# Fitting a nanobody to a DUF5319 protein from Umezawaea

The surface this nanobody covered on its target, a DUF5319 domain-containing protein from Umezawaea, included a helix rich in acidic residues, a patch of leucines and methionine, and a helix bearing a tryptophan and side chains of both charges. The structures and binding outcomes described here were all predicted in silico, and none was measured.

Target sequence: MAEPEEDHEHPELGDEERAELVGDLSDLAVYQALLEPGGVRGIVVDCGECEEPHFHDWALLRASLEQLLHDGRMRPHEPAYDPDPSSYVTWEYCRGYADGVTASEEAR

Starting nanobody: EVQLVESGGGVVQPGRSLRLSCAASGFRFMVFSMHWVRQAPGKGLEWIGNIRLFGMLEYNPSLKSLVTISRDDSTNTLYLQMNSLRAEDTAIYYCARSSSSLGPGEFDYWGKGTLVTVSS

The predicted pose of the binder on its target:
Amino acid sequence: MAEPEEDHEHPELGDEERAELVGDLSDLAVYQALLEPGGVRGIVVDCGECEEPHFHDWALLRASLEQLLHDGRMRPHEPAYDPDPSSYVTWEYCRGYADGVTASEEAR
Amino acid sequence: EVQLVESGGGVVQPGRSLRLSCAASGFRFMVFSMHWVRQAPGKGLEWIGNIRLFGMLEYNPSLKSLVTISRDDSTNTLYLQMNSLRAEDTAIYYCARSSSSLGPGEFDYWGKGTLVTVSS
């Protein structure tokens, strides 16, 4: 009959995967530094299947990425408790905001 | 070693639904942003959407109501569910990988595509 699900093998992250995660952590740190002072508390993820937004505070999202980098397994974390949706933005918004800041600084 | 192989294409009648698959190998695909892109006959590439870490989804706004992207990390498989298909959805459908080291809209690996023909 069916055996218990066991994760008998945890493939280590390769160099390419680690570099991607390090890049994501670096980007997240920049986004938080740029946006948190203006009241943004984190990232909203639009779940197409459940049709509900998922709100992730900066620190919890960072902890998830760090855990994945450490042990090679993604552990989705609980969404923000009772979130104010206006306090969250998409990852793409953050990227655009950061790119805009960079372009402004280079124009000086 | 990175490989992306699309499947599930074929001839389908208008109004029907179809699910495409993309089998990924040679990398931990959950770590990267995975995309669906299509090319209709005689047209340029049209981005459909992507899924990335944490299940973050982005869609081409003009297609968002017609498609759903999902993935199964245990089988390293990306999916595109298409509903209420129309003749204009006839295209070769590609899966592609992007990474943070690339510029916007750039992909480092592509599948060879799977043809969907919507014909009455």

Numbering runs sequentially along each chain and follows no antibody scheme. Each candidate was made from, and compared with, the best design so far, called the reference.

## CDR1 and CDR2 around the leucine patch

The first candidate carried M30H in CDR1, where the methionine rested against target M74. Predicted affinity decreased, and the starting design remained the reference. Histidine still reached M74, but its rigid, more polar ring was probably a poorer partner for that nonpolar side chain than a flexible methionine.

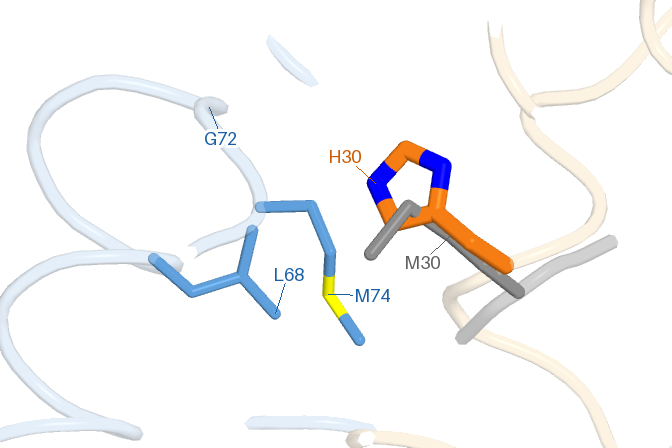
M30H beside target L68, G72 and M74, with the old side chain in gray, the new one in orange and target residues in blue. Here and below, any dashes link polar atoms that lie close in one sampled model; the discussion ignores those that don't recur across predictions.

Next came V31L, R52L and L57D together. Binder V31 lay against target E17, E20 and L21, R52 formed a salt bridge with target D24 and leaned on W91, and L57 only grazed target D46 and G48. The candidate ranked far worse and was dropped. It could not be placed reliably on the target. Removing a positive charge and adding a negative one near an acidic surface was a plausible cause, as was crowding at position 31, but these effects could not be separated.

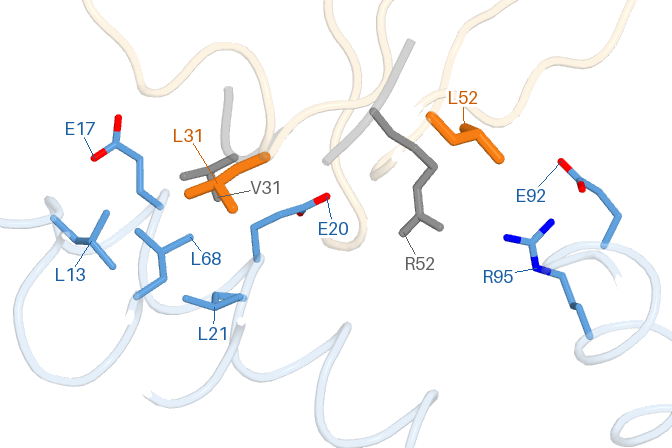
V31L and R52L, shown with target residues including E17, E20, L21, E92 and R95.

L53I altered a CDR2 leucine that sat against target L65, L68 and M74. This replacement was predicted to improve binding, and the candidate became the reference. Isoleucine kept L65 and M74 but left L68. Elsewhere, binder R52 gained a salt bridge to target D27, E58 met target R95, and the Y59 backbone hydrogen-bonded to target E92, while R28 and M56 lost target P11 and V45, respectively. Branching closer to the backbone may have let the loop settle differently while preserving its nonpolar contact.

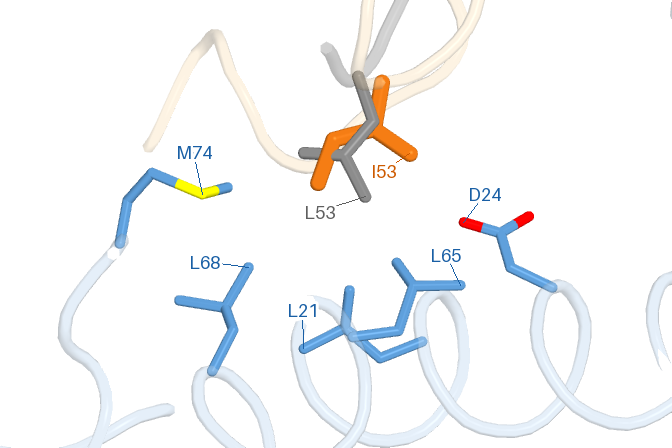
L53I among target L21, D24, L65, L68 and M74.

## Charges along CDR2

On this new reference, E58R reversed the charge of a glutamate that touched target E92 and formed a salt bridge with target R95. It underperformed in silico and was not kept. The arginine still touched E92 but now put a positive charge near R95. Binder Y59 and framework residue K64 lost their bonds to target E92, and R52 lost target D27. Local repulsion likely mattered more here than the target's overall acidity.

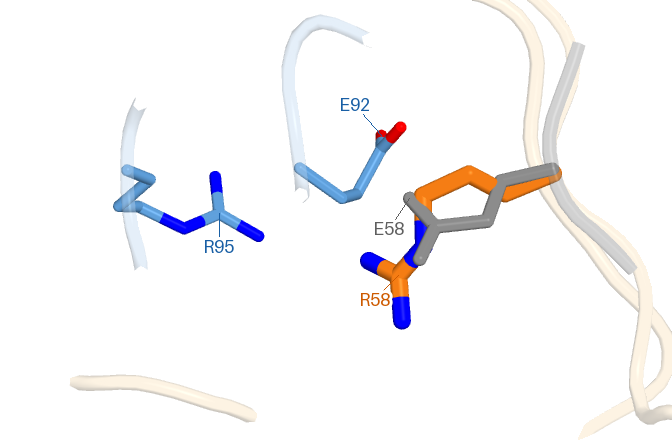
E58R near target E92 and R95, with the old binder overlaid on the new pose.

I53R put arginine where isoleucine had contacted target L65 and M74. Predicted affinity decreased sharply, so isoleucine stayed. The arginine lay against target L21 and L65 and formed a salt bridge with D24, but it left M74. Binder R28 gained a bridge to target E17, while R52 lost its bridge to target D27. The new ion pairs apparently could not repay the cost of bringing a charged group, which prefers water, into a hydrophobic patch.

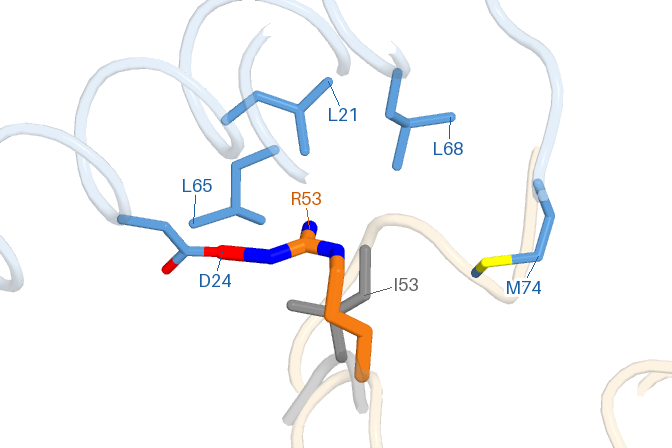
I53R with target L21, D24, L65, L68 and M74.

## CDR3 at the acidic helix, and the flanks of CDR2

Another candidate combined F54Y, S99T and S100T. Binder F54 nestled against target L61, L65 and M74, while S99 brushed target E20 and S100 hydrogen-bonded to it. The set was predicted to be tolerated, with no clear gain, and the reference stood. Tyrosine kept the same partners, both threonines bonded to E20, and T100 also bonded to the backbone of target A19. The bridge from binder R52 to target D27 disappeared. These conservative replacements may each have been neutral, or their effects may have cancelled.

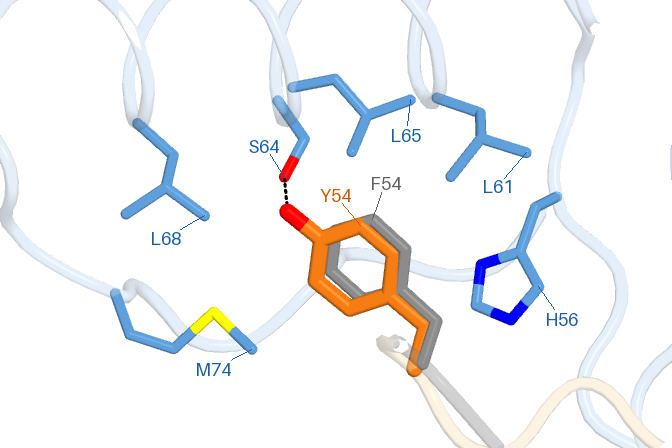
F54Y and surrounding target residues, including L61, S64, L65 and M74.

L57I changed a CDR2 residue with only glancing contact to target D46 and E92. The candidate ranked worse and was set aside. Isoleucine made the same faint contacts, so these did not explain the result. Nearby binder Y59 lost its backbone hydrogen bond to target E92, which suggested a small shift in the local backbone.

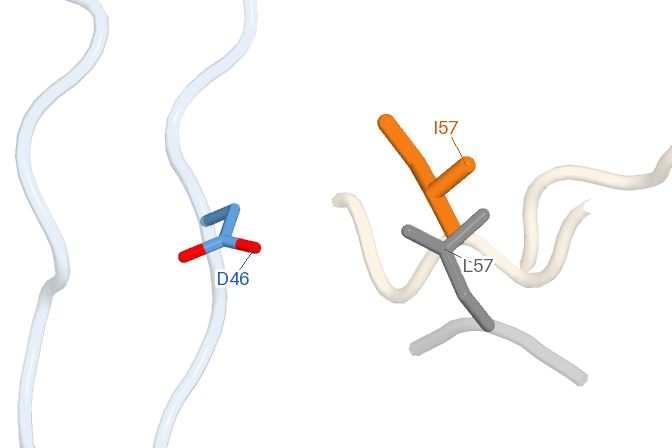
L57I next to target D46.

S98L, S101R and F107P were tried together in CDR3. Both serines skimmed target E20, and the phenylalanine had no lasting contact with the target. This candidate outperformed the reference in silico, and all three replacements were carried forward with L53I. Binder R101 lay against target G23 and formed a salt bridge with D24, P107 grazed target E16, and L98 found no consistent partner. Binder S100 lost its hydrogen bonds to target E20, and R52 its bridge to target D27. An extra positive charge facing the acidic helix was an appealing explanation, although S101R was never tested alone and the other two may have reshaped the loop.

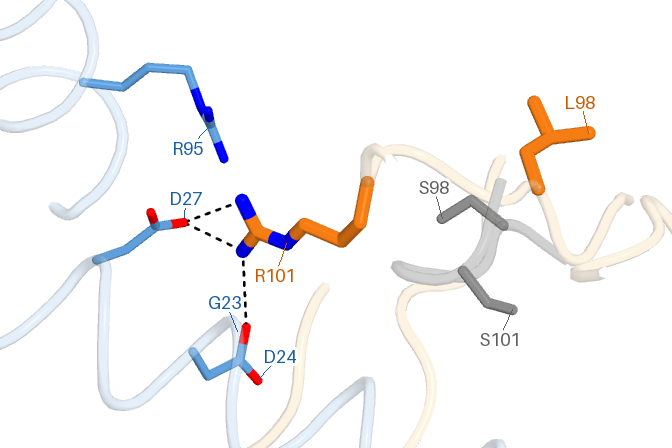
S101R and S98L with target G23, D24, D27 and R95, the old binder superimposed on the new pose.

## Around target W91, E92 and R95

R52W replaced the arginine that paired with target D24, rested on W91 and sat near the like charge of R95. It was predicted to be severely damaging and was discarded. No dependable bound arrangement emerged. Arginine probably suited this spot because it offered both a charge for the aspartate and a long side chain to lay against the target's ring, whereas tryptophan offered bulk without charge.

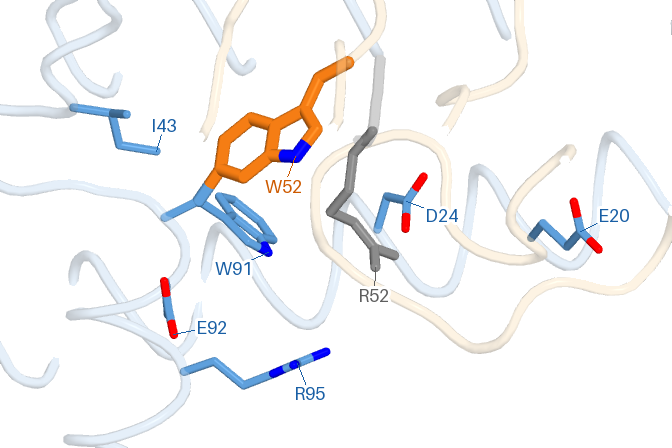
R52W amid target residues including D24, W91, E92 and R95.

The following candidate joined F29I and E58A with the reversion P107F. Binder F29 had no stable target contact, E58 touched target W91 and E92 and paired with R95, and P107 brushed target E16. The combination was predicted to impair binding, leaving the reference unchanged. Alanine barely reached E92, and neither I29 nor F107 engaged the target steadily. Binder Y59 and K64 lost their bonds to target E92, although R28, M56 and S100 picked up contacts. Disruption around position 58 was a likely contributor, but the other replacements could have shared the blame.

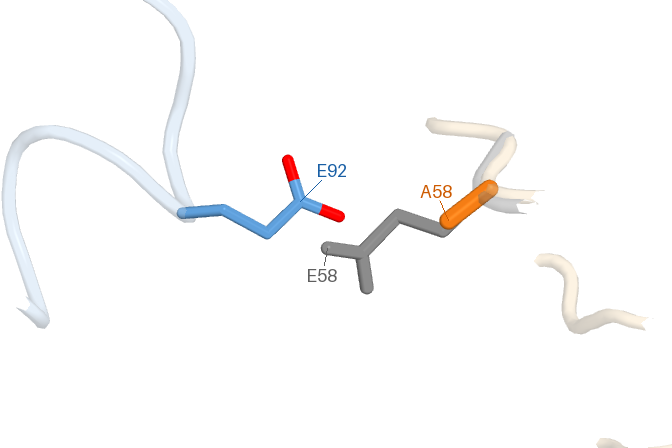
E58A beside target E92, with the old binder laid over the new pose.

F32K, M56L and L57N also came as a group. Binder F32 covered target E16, E17 and E20, M56 touched target I43 and W91, and L57 lay at the fringe of target E92. The candidate ranked far worse and was not retained. Lysine kept only E17, leucine kept only W91, and asparagine remained peripheral. Binder M30 and V31 also lost target L68 and L21, respectively. Poorer packing in both loops may have outweighed any attraction between the lysine and the glutamates.

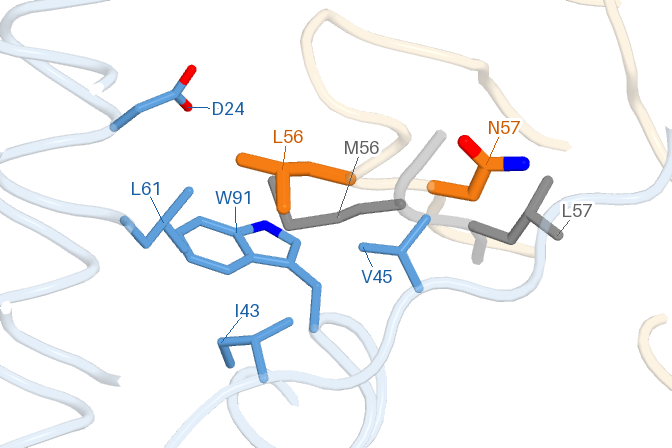
M56L and L57N with target D24, I43, V45, L61 and W91.

E58R was then tried on the reference with the revised CDR3, where the glutamate contacted target W91 and E92 and bridged to R95. Predicted affinity decreased steeply, and glutamate was retained. Of those partners, arginine kept only E92. Despite some new contacts elsewhere, binder M30, I53 and M56 lost target L68, L65 and I43, respectively. Both tests of this replacement suggested that an acidic residue facing R95 helped seat the nanobody.

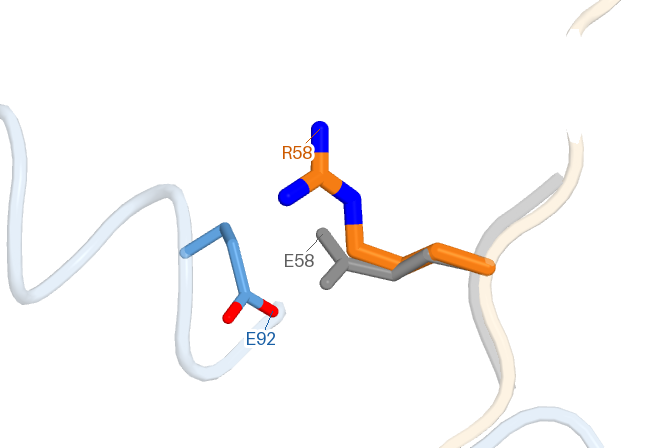
E58R and target E92, with the old binder aligned onto the new pose.

L57K introduced a positive charge where leucine lightly touched target E92. Predicted affinity was essentially unchanged, so the reference kept its leucine. Lysine only skimmed target D46 and E92, while binder R28 gained a hydrogen bond to the backbone of target P11. The lysine formed no salt bridge and probably stayed largely in solvent.

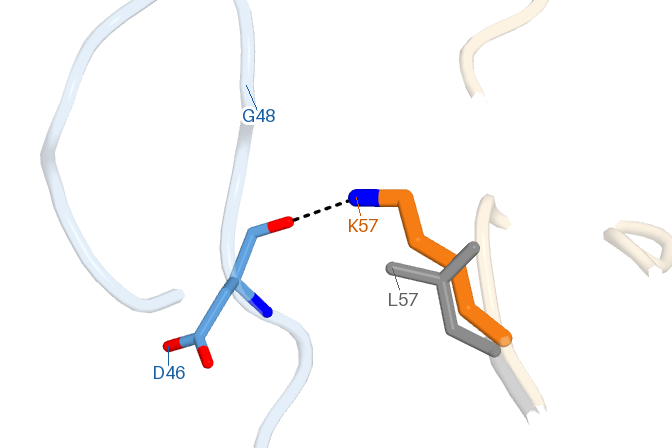
L57K near target D46 and G48.

## The leucine patch and the neighbouring glutamates

I53V shortened the side chain resting on target L65 and M74. The candidate ranked about the same and was not adopted. Valine made only light contact with target D24, L65, L68 and M74. Among other shifts, binder R28 and S99 gained hydrogen bonds to target P11 and E20, respectively, which may have offset looser packing. A smaller nonpolar residue thus appeared acceptable where arginine had not been.

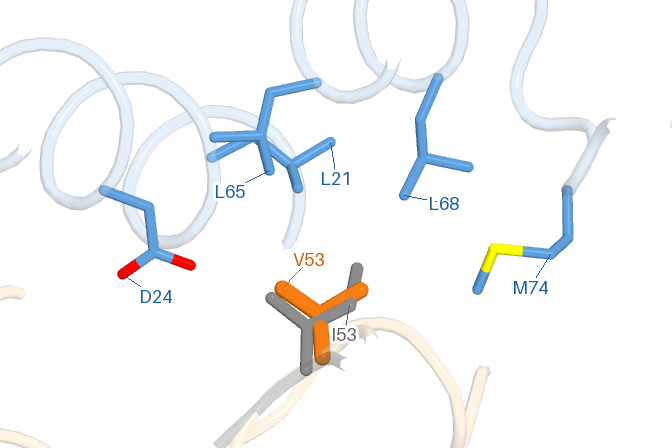
I53V surrounded by target L21, D24, L65, L68 and M74.

V31N placed an amide where the CDR1 valine fitted against target E17, E20 and L21. It underperformed badly in silico, and valine stayed. Asparagine touched and hydrogen-bonded to E17 but lost E20 and L21. Its binder neighbours R28, M30 and F32 each lost an interaction too. Valine probably matched the leucine and the carbon stems of the glutamates, a fit that a hydrogen bond did not replace.

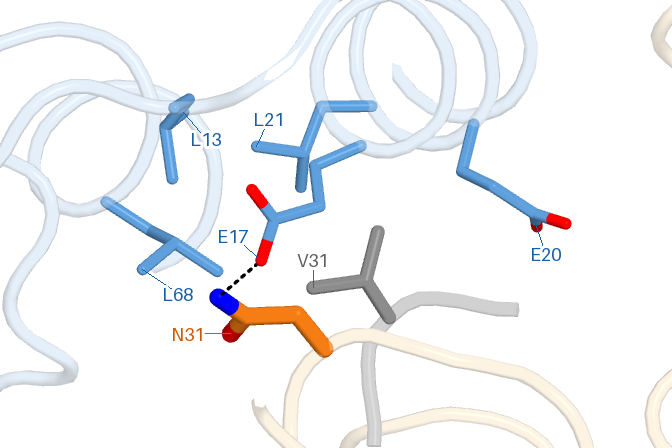
V31N with target L13, E17, E20, L21 and L68.

F32H exchanged the phenyl ring lying across target E16, E17 and E20 for an imidazole. This was predicted to impair binding greatly, and the reference held. The complex was too uncertain for contacts to be assigned. A smaller, more polar ring may have covered this face of the helix less well, which would also fit the earlier candidate containing F32K.

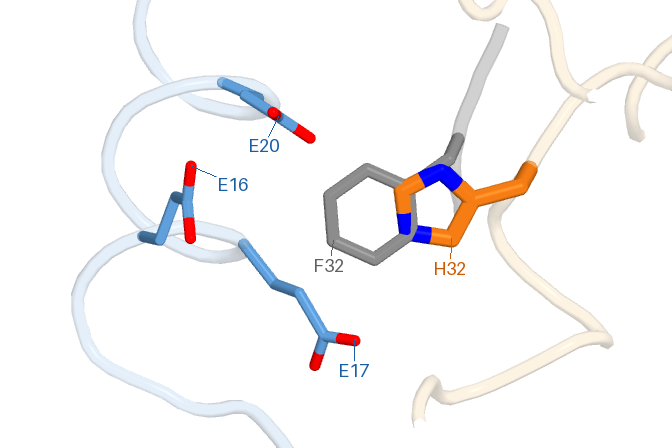
F32H alongside target E16, E17 and E20.

R97S removed the CDR3 arginine that formed a salt bridge with target E16. The candidate ranked far worse and was rejected. It yielded no trustworthy placement on the target. Serine is short and uncharged, so losing the ion pair was the simplest explanation, though the arginine might also have supported the loop's shape.

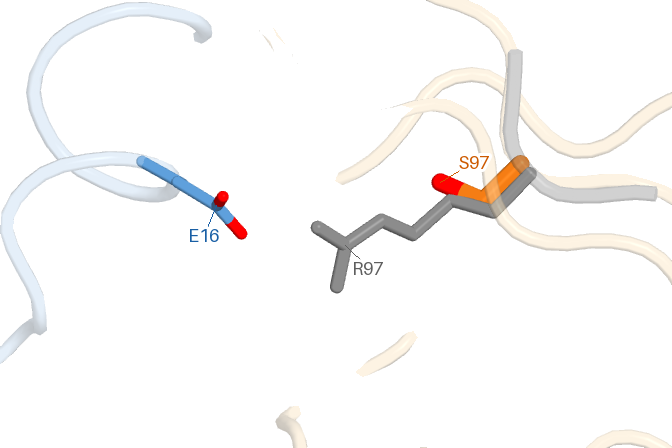
R97S beside target E16.

## The interface as a whole

The best design carried L53I, S98L, S101R and F107P. It ranked far better than the starting nanobody, and its interface was predicted with moderate confidence.

Final nanobody: EVQLVESGGGVVQPGRSLRLSCAASGFRFMVFSMHWVRQAPGKGLEWIGNIRIFGMLEYNPSLKSLVTISRDDSTNTLYLQMNSLRAEDTAIYYCARLSSRLGPGEPDYWGKGTLVTVSS

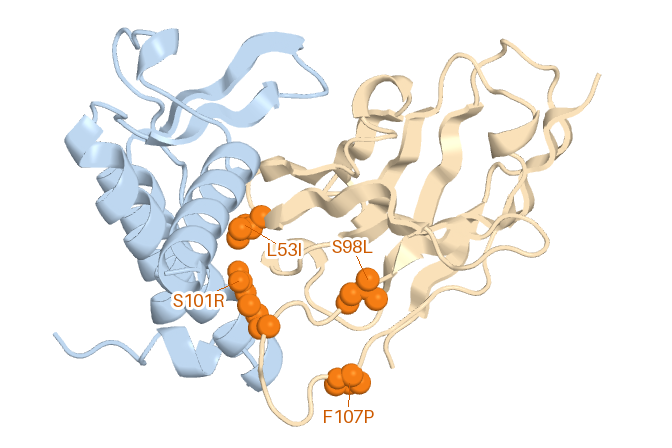
The whole final complex, with the target in pale blue, the binder in pale orange and side chains that differ from the start as orange spheres.

Along the acidic helix, the predictions favored a mixture of charge and nonpolar packing. Binder R97 paired with target E16, and R52 and R101 with target D24, while V31 and F32 supplied a small aliphatic side chain and a phenyl ring against the helix. At the patch formed by target L61, L65, L68 and M74, they favored hydrophobic binder residues: methionine at 30, isoleucine or valine at 53, and an aromatic ring at 54, where only phenylalanine and tyrosine were compared. Near target W91, E92 and R95, they favored glutamate at binder position 58, accompanied by M56, Y59 and K64.

The predictions argued against polar replacements at binder positions 30 to 32, arginine at 53 or 58, and removal of the arginines at 52 or 97. Even peripheral position 57 called for care, accepting lysine but not isoleucine. Overall, they favored charges matched to their immediate neighbours on the target, with the existing nonpolar packing left intact.